Interviewer: What is the target?

Designer: An alkylhydroperoxidase from Pseudonocardiaceae, possibly just one domain of the protein. The binder is a nanobody.

Interviewer: Here is the target sequence: MLDPGKGAAFTALGELAKAAEENSSLSSGLRELIKLRCSQLNGCEYCVRLHSAHREEAPELFDNLPEWRTHPAFTGRERAALALAEAVTLVHAGQVSRPLLEAAMREFGEAGTRELLWIAIVINSYNRLAISTRFA

And the starting nanobody: QVQLVESGGGLVRTGGSLRLSCAASGSNFLNLVTKWYRQAPGLQREWIATIHPFGSMAYASSVEGRFTGSRENEETVYLYLNNLEPEDTAVYYCEVLDIKEDESYWGQGTQVTVSS

The two are predicted to dock like this:
């Protein structure tokens, strides 16, 4: 079975992951919610298990994440982040709409929105690697 | 079976720093999530940090900005405790969760004492 954790490209992806979150203005809890939601959408069973290990910080949010659009525990700020992350993950099925991007920028500013985009891109890369190598 | 070795506690003055170590072997590190907890006398054990094999990290709000995790290699995870205060005095534990086997392994605990 192909080991996803070997080679220079995997090492470089790890450095990109660190850079994407370096000096982040987003809480680690919100960043983990983004990673978990993207992993759920992609069906990455390994990644879902991995990022579900973070639930101690916000059990109610983590446990109800698939219903983030309607569940009352999620704030407008959290909803804006998750909406953007979902759009990035599903970019093959649609675009990141202007209203969606603007909502994220209102909540997080330009820098924070850039951070959100990169976090979503990075987790999607890990999802693809784990899924494609059938890493369980 | 995962074999777990932790170390690094000690006595420091307020404002000081320590590095805790948690080394795990016997399983593919990509399946191992390292968590740190602490327990002060008379209080409940408190989660403080989670370190993923890919370098993703989460922290309790009480320590975010002061404590930093890092993975040194496939076996060893560090937790750097900076700007320590007397309230950080506790026994610190690492837990290694094998997410493939759904098994947890715990360190023996290491004392951190912060004097004024």
């Amino acid at each position: 079975m192909l080991d996803p954790g070997k080679g220079a490209a995997f090492t470089a992806l790890g450095e990109l992951a660190k850079a994407a979150e370096e000096n982040s203005s987003l809480s680690s809890g919100l960043r983990e919610l983004i990673k978990l939601r993207c992993s759920q959408l992609n069906g990455c069973e390994y990644c879902v298990r991995l990022h579900s290990a973070h639930r101690e910080e916000a059990p109610e949010l983590f446990d109800n994440l698939p219903e983030w659009r309607t569940h009352p525990a999620f704030t407008g700020r959290e909803r804006a982040a998750l909406a953007l992350a979902e759009a990035v993950t599903l970019v093959h099925a649609g675009q990141v709409s202007r209203p969606l991007l603007e909502a994220a920028m209102r909540e997080f500013g330009e820098a924070g929105t850039r951070e959100l985009l990169w976090i979503a891109i990075v987790i999607n890369s890990y999802n693809r690697l784990a899924i494609s190598t059938r890493f369980a | 079976q995962v074999q777990l070795v932790e170390s690094g506690g000690g006595l420091v003055r307020t404002g000081g720093s320590l590095r805790l170590s948690c080394a795990a072997s016997g399983s593919n590190f990509l399946n191992l999530v390292t968590k740190w907890y602490r327990q002060a006398p008379g209080l409940q054990r408190e989660w403080i940090a989670t370190i993923h094999p890919f370098g993703s990290m989460a922290y309790a709000s009480s320590v975010e900005g002061r404590f930093t995790g890092s993975r040194e290699n496939e076996e060893t995870v560090y937790l750097y405790l900076n700007n320590l205060e007397p309230e950080d005095t506790a026994v610190y534990y690492c837990e290694v969760l094998d997410i493939k086997e759904d098994e947890s392994y715990w360190g023996q605990g290491t004392q951190v004492t912060v004097s004024s």

Where do they meet?

Designer: On a mostly helical surface of the target. Y46, L50, A53 and H54 are flanked by F10, Y126 and the loop residue F135, with charged side chains such as E32, R49, E56 and E57 around them. All three nanobody CDRs take part, along with some framework. Numbering is sequential along each chain, with no antibody scheme. Nothing here is measured experimentally: structures and binding effects alike are computational predictions.

Interviewer: Categorise I99V: is it predicted to enhance affinity, reduce it or be neutral?

Designer: Neutral, by prediction. In CDR3, I99 rests against the target's Y46, R49 and L50, and its backbone hydrogen-bonds to R49. Valine, one carbon shorter, loses Y46 but keeps the rest, which seems to be enough. The parent sequence, meaning the best design so far, keeps isoleucine.

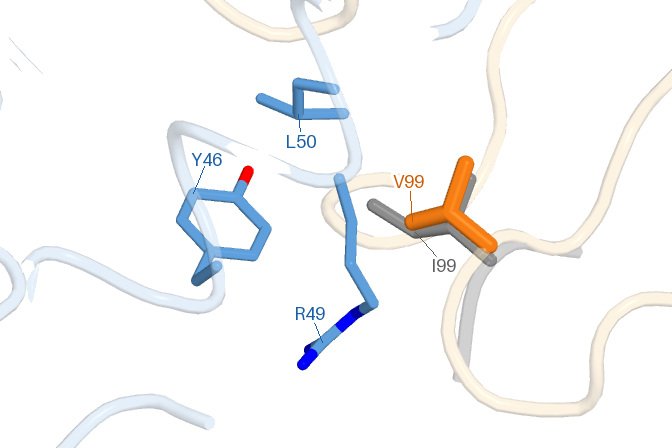
I99V beside the target's Y46, R49 and L50, with the old side chain gray, the new one orange and target residues blue. Dashes in these pictures mark polar contacts in a single prediction; the text counts only contacts that most of the models share.

Interviewer: What's the predicted binding outcome of I99L?

Designer: No meaningful shift. Leucine still meets the target's R49 and L50, though both the Y46 contact and the backbone hydrogen bond go. The position apparently accepts differently branched aliphatic side chains. I99 stays.

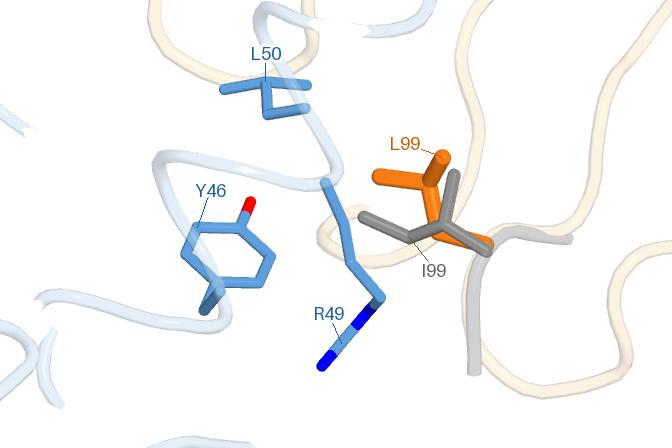
I99L with the target's Y46, R49 and L50.

Interviewer: Can I order A58S without worrying about losing binding?

Designer: Yes, binding is predicted to improve. This CDR2 alanine simply lies against the target's H54. Serine adds a hydroxyl with little extra bulk, hydrogen-bonds to the target's H54 and E57, and touches its S28. A small polar group probably suits these polar neighbours better than a methyl does. This mutant becomes the parent sequence.

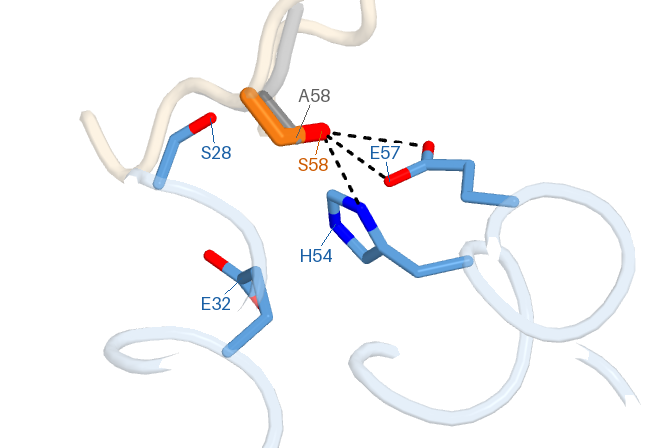
A58S among the target's S28, E32, H54 and E57.

Interviewer: How would you categorise F54L?

Designer: As affinity-neutral in the model. F54, in CDR2, nestles among the target's F10, Y46, L50 and Y126, with a backbone hydrogen bond to Y126. Leucine gives up that bond and the Y46 contact but still reaches the other hydrophobic residues, so an aromatic ring looks optional. F54 is retained.

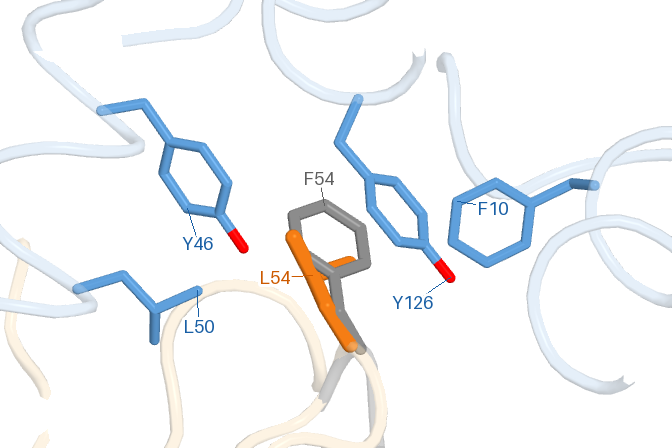
F54L with the target's F10, Y46, L50 and Y126.

Interviewer: What outcome is expected for H52Y?

Designer: Little change in predicted binding. H52, also in CDR2, contacts the target's L50, H51 and H54 and hydrogen-bonds to H54. Tyrosine keeps L50 and H51 but trades H54 for contact and a hydrogen bond with the target's E32. Elsewhere, the binder's S56 gains a hydrogen bond to the target's E21, while the binder's S58 loses its bond to E57, and its E64 loses one to the target's S28 backbone. Gains and losses may roughly cancel, and the substitution isn't kept.

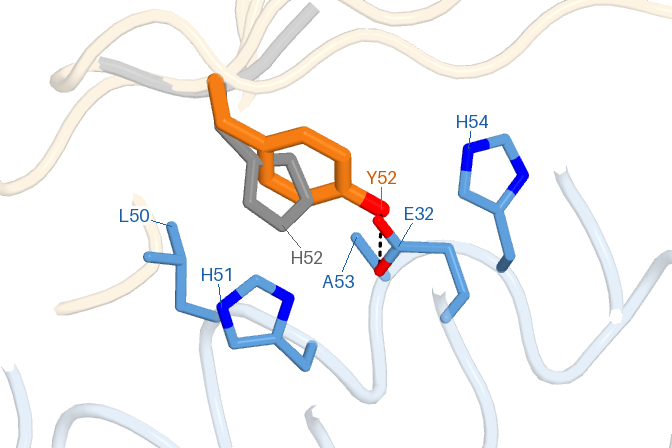
H52Y near the target's E32, L50, H51, A53 and H54.

Interviewer: Could I order P53E without losing binding?

Designer: Yes, binding is expected to hold steady. Proline and glutamate both touch the target's L50 from this CDR2 position, but the nanobody settles differently. Its L30 lets go of the target's Y46 and F135, and its W47 leaves E57. In exchange, its S58 leans on E57, while its K100 backbone and D102 engage the target's R49. That rearrangement may compensate, but it offers no advantage, so proline stays.

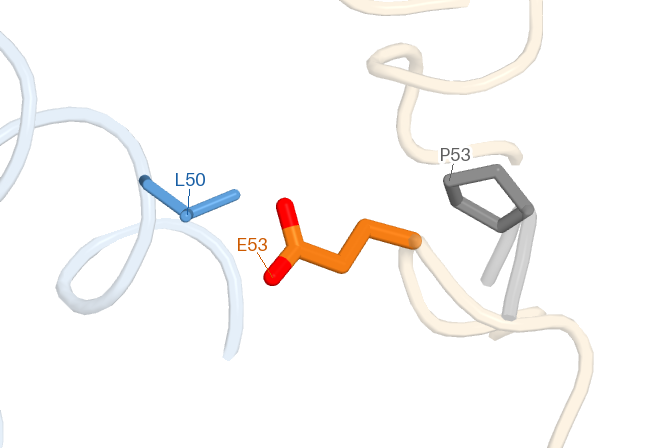
P53E beside the target's L50, with the old binder superimposed on the new pose.

Interviewer: Which category does L97K fall into?

Designer: Predicted affinity-neutral. L97 in CDR3 only grazes the target's A53, and lysine makes no lasting contact. The binder's E64 also loses its bond to the target's S28 backbone. Position 97 seems too peripheral for the added charge to matter, and the parent sequence is unchanged.

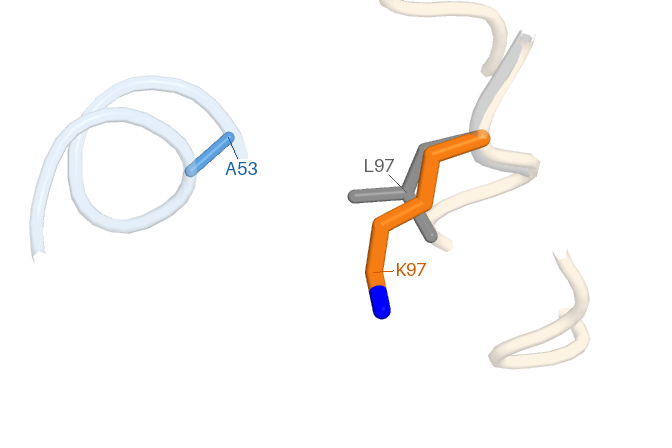
L97K near the target's A53.

Interviewer: What does V33M do to predicted binding?

Designer: It reduces it. V33, in CDR1, sits against the target's A53. Methionine keeps that contact and reaches L50 too, but the binder's S58 loses its hydrogen bond to the target's E57, and its Y59 and E64 lose theirs to S28. The longer side chain may nudge the surfaces out of register, costing more than the extra contact gives. Valine stays.

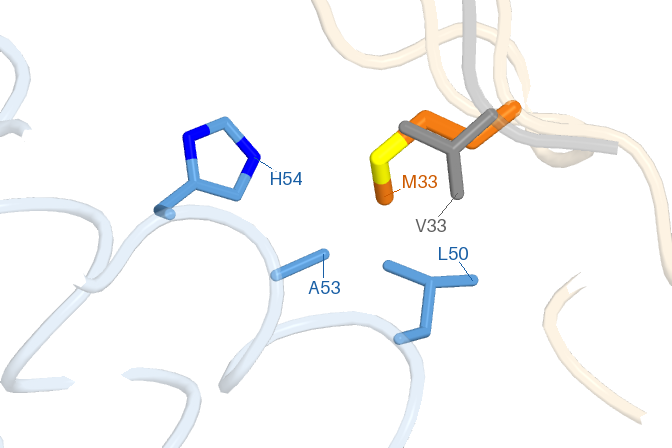
V33M facing the target's L50, A53 and H54.

Interviewer: Can I order N31M and expect to keep binding?

Designer: Yes, the prediction is that it holds. N31 in CDR1 just brushes the target's Y46, F135 and A136. Methionine makes firmer contact with Y46 and F135, as suits a hydrophobic side chain beside aromatic rings, while the binder's F54 loses its backbone bond to the target's Y126. With no net benefit, it isn't carried forward.

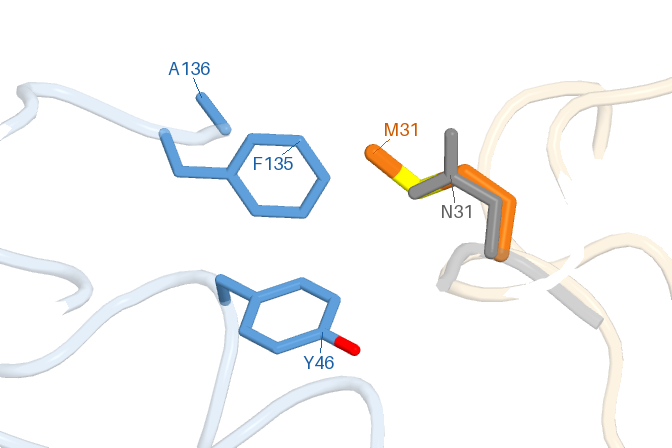
N31M beside the target's Y46, F135 and A136.

Interviewer: Categorise I99A.

Designer: Affinity-reducing, in the predictions. Alanine has the backbone hydrogen bond to the target's R49 but none of isoleucine's packing against Y46, R49 and L50. The binder's N31 and V33 pick up contacts with F135 and L50 respectively, while its H52 loses packing with H54 and its E64 loses the S28 bond. Since valine and leucine are tolerated, I infer that covering R49 and L50 matters more than the backbone bond. I99 remains.

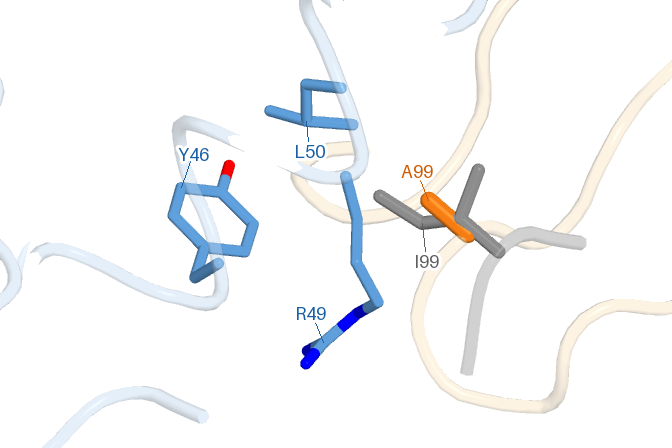
I99A with the target's Y46, R49 and L50.

Interviewer: What's the modelled outcome of F54V?

Designer: No appreciable shift in predicted binding. Valine reaches only the target's F10, giving up Y46, L50 and Y126, including the backbone bond. The contacts don't explain why that costs so little, but together with leucine it suggests real latitude in size here. The parent sequence keeps F54.

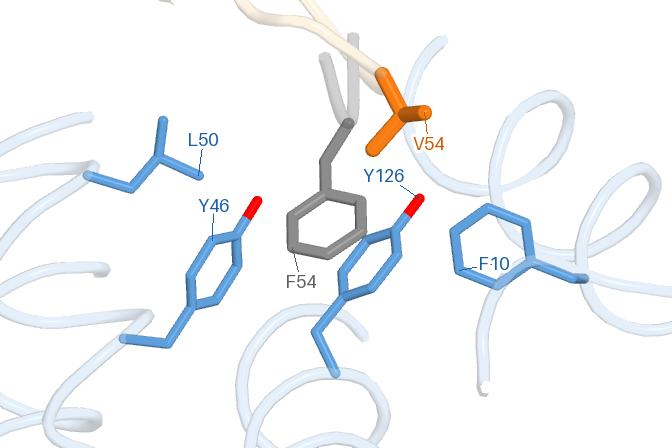
F54V with the target's F10, Y46, L50 and Y126.

Interviewer: Can I order V33D without worrying about binding?

Designer: No, predicted binding drops sharply. Valine's contact with the target's A53 gives way to a complex that can't be modelled reliably, so there are no new contacts to interpret. Plausibly, burying a carboxylate against an alanine methyl strips away its water and offers no partner in return. The substitution is dropped.

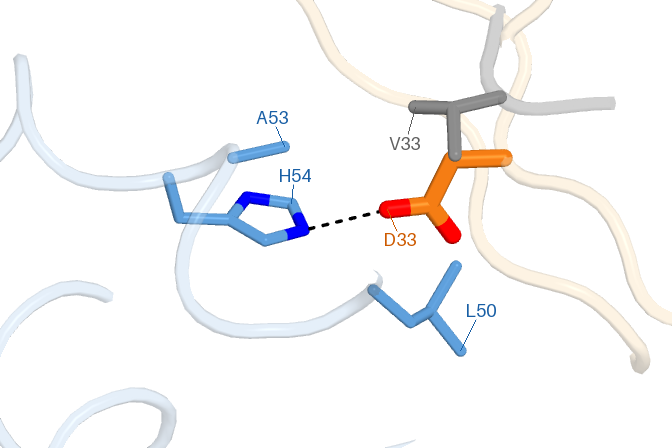
V33D with the target's L50, A53 and H54.

Interviewer: And the category for V33Y?

Designer: Strongly affinity-reducing, as computed. Again no trustworthy binding arrangement emerges. A tyrosine ring is probably too large for the space valine fills against the target's A53. Taken with methionine and aspartate, this suggests the position needs something both compact and nonpolar. V33 stays.

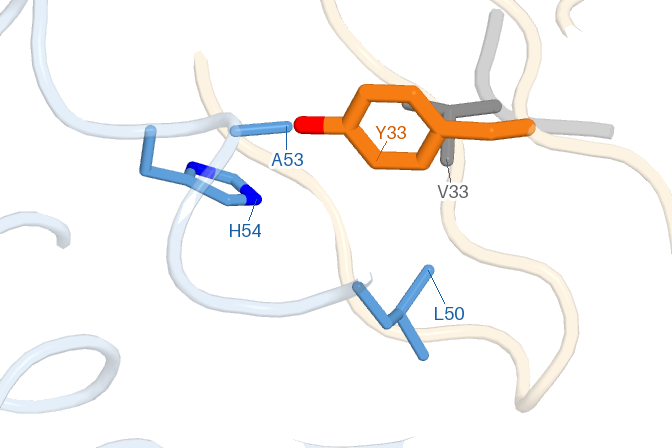
V33Y with the target's L50, A53 and H54.

Interviewer: What's the predicted binding outcome of H52D?

Designer: A large improvement. Like histidine, aspartate contacts the target's L50 and H54 and hydrogen-bonds to H54, but it no longer touches H51. It also puts a negative charge near the target's E32, normally unfavourable, and the binder's F54 and S58 lose their bonds to Y126 and E57 respectively. The contacts don't account for the gain. Perhaps a short carboxylate is a better partner for H54, which tyrosine fails to engage, but that is conjecture. This mutant is the new parent sequence, carrying A58S and H52D.

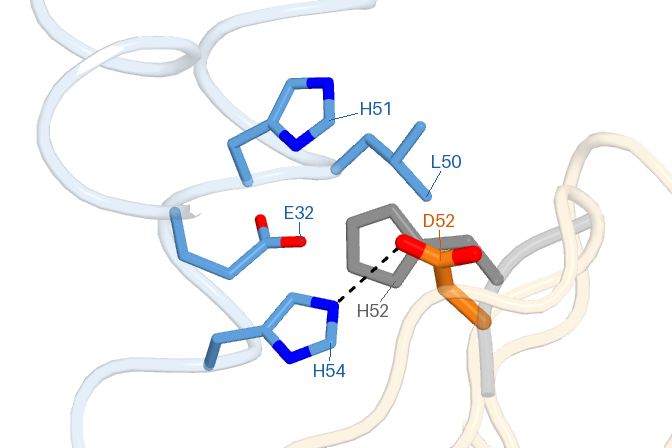
H52D among the target's E32, L50, H51 and H54.

Interviewer: Can I order Y59H without risking binding?

Designer: Yes, the model expects it to improve. In the current parent sequence, Y59 of CDR2 only skims the target's S28 and E57. With histidine there, the backbone hydrogen-bonds to E57. Because the bond comes from the main chain, the smaller ring may help indirectly by letting this stretch settle against the target. Y59H joins the parent sequence.

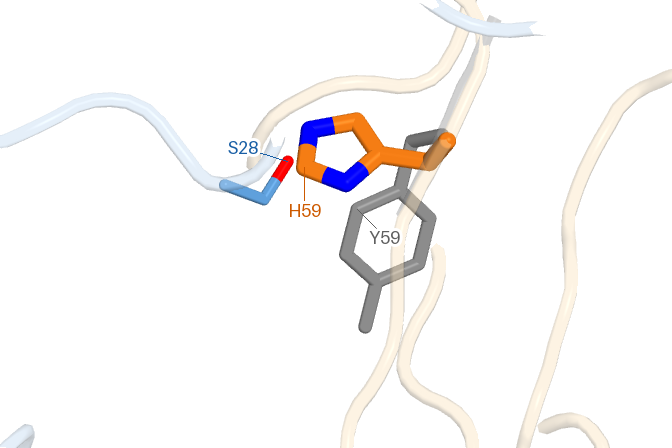
Y59H near the target's S28.

Interviewer: How do you categorise L30N?

Designer: As predicted to reduce affinity. L30 in CDR1 lies against the target's F135 and hydrogen-bonds through its backbone to Y46. Asparagine loses both, leaving only a faint touch on Y46. The binder's N31 and S56 gain hydrogen bonds to Y46 and E32 respectively, and its D102 meets R49, but S58 loses its hold on H54 and H59 loses its bond to E57. A polar amide is probably a poor replacement for leucine against an aromatic ring. L30 stays.

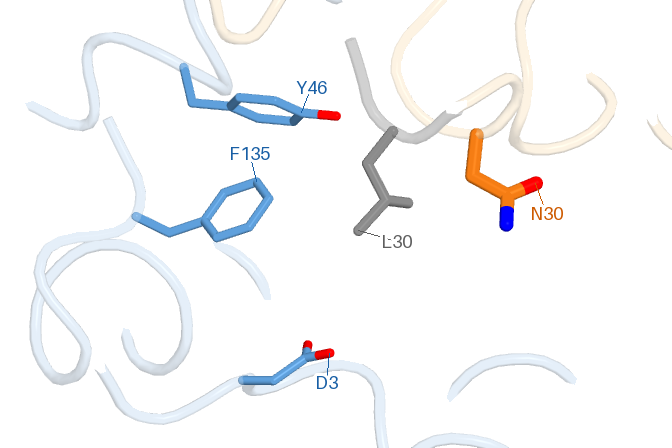
L30N with the target's D3, Y46 and F135.

Interviewer: Which design comes out best overall?

Designer: The one combining H52D, A58S and Y59H, all in CDR2. It is predicted to bind far better than the start, and its interface is modelled with confidence.

Its sequence is: QVQLVESGGGLVRTGGSLRLSCAASGSNFLNLVTKWYRQAPGLQREWIATIDPFGSMSHASSVEGRFTGSRENEETVYLYLNNLEPEDTAVYYCEVLDIKEDESYWGQGTQVTVSS

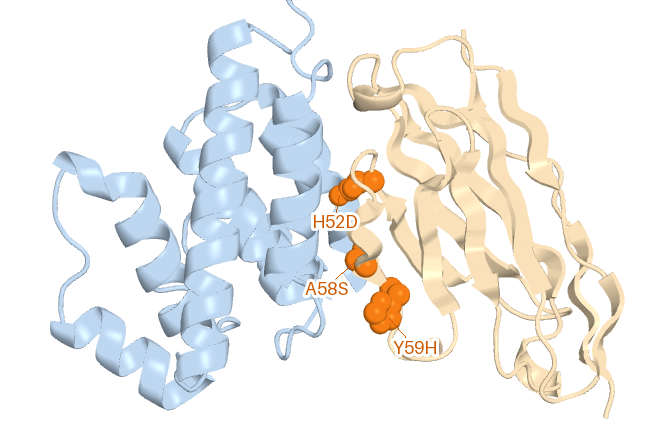
The whole final complex, with the target pale blue, the binder pale orange and the side chains that differ from the start as orange spheres.

Interviewer: So what does this target want from a binder?

Designer: The predictions favour nonpolar contact along one part of the site and compact polar groups along the other. On the nonpolar side, they favour leucine at binder position 30 against the target's F135, valine at 33 against A53, and a branched aliphatic residue at 99 over R49 and L50. The binder's F54 covers the target's aromatic cluster, though leucine or valine serves about as well.

On the polar side, they favour aspartate at 52 and serine at 58, both hydrogen-bonded to the target's H54, and histidine at 59, with its backbone bonded to E57. The binder's K35 also forms a salt bridge with the target's E56, although no mutant tests its importance. Positions 31, 53 and 97 each tolerate the substitution tried without gaining from it.

Above all, the predictions argue against bulk or negative charge at 33, and also against a polar amide at 30 or trimming 99 down to alanine.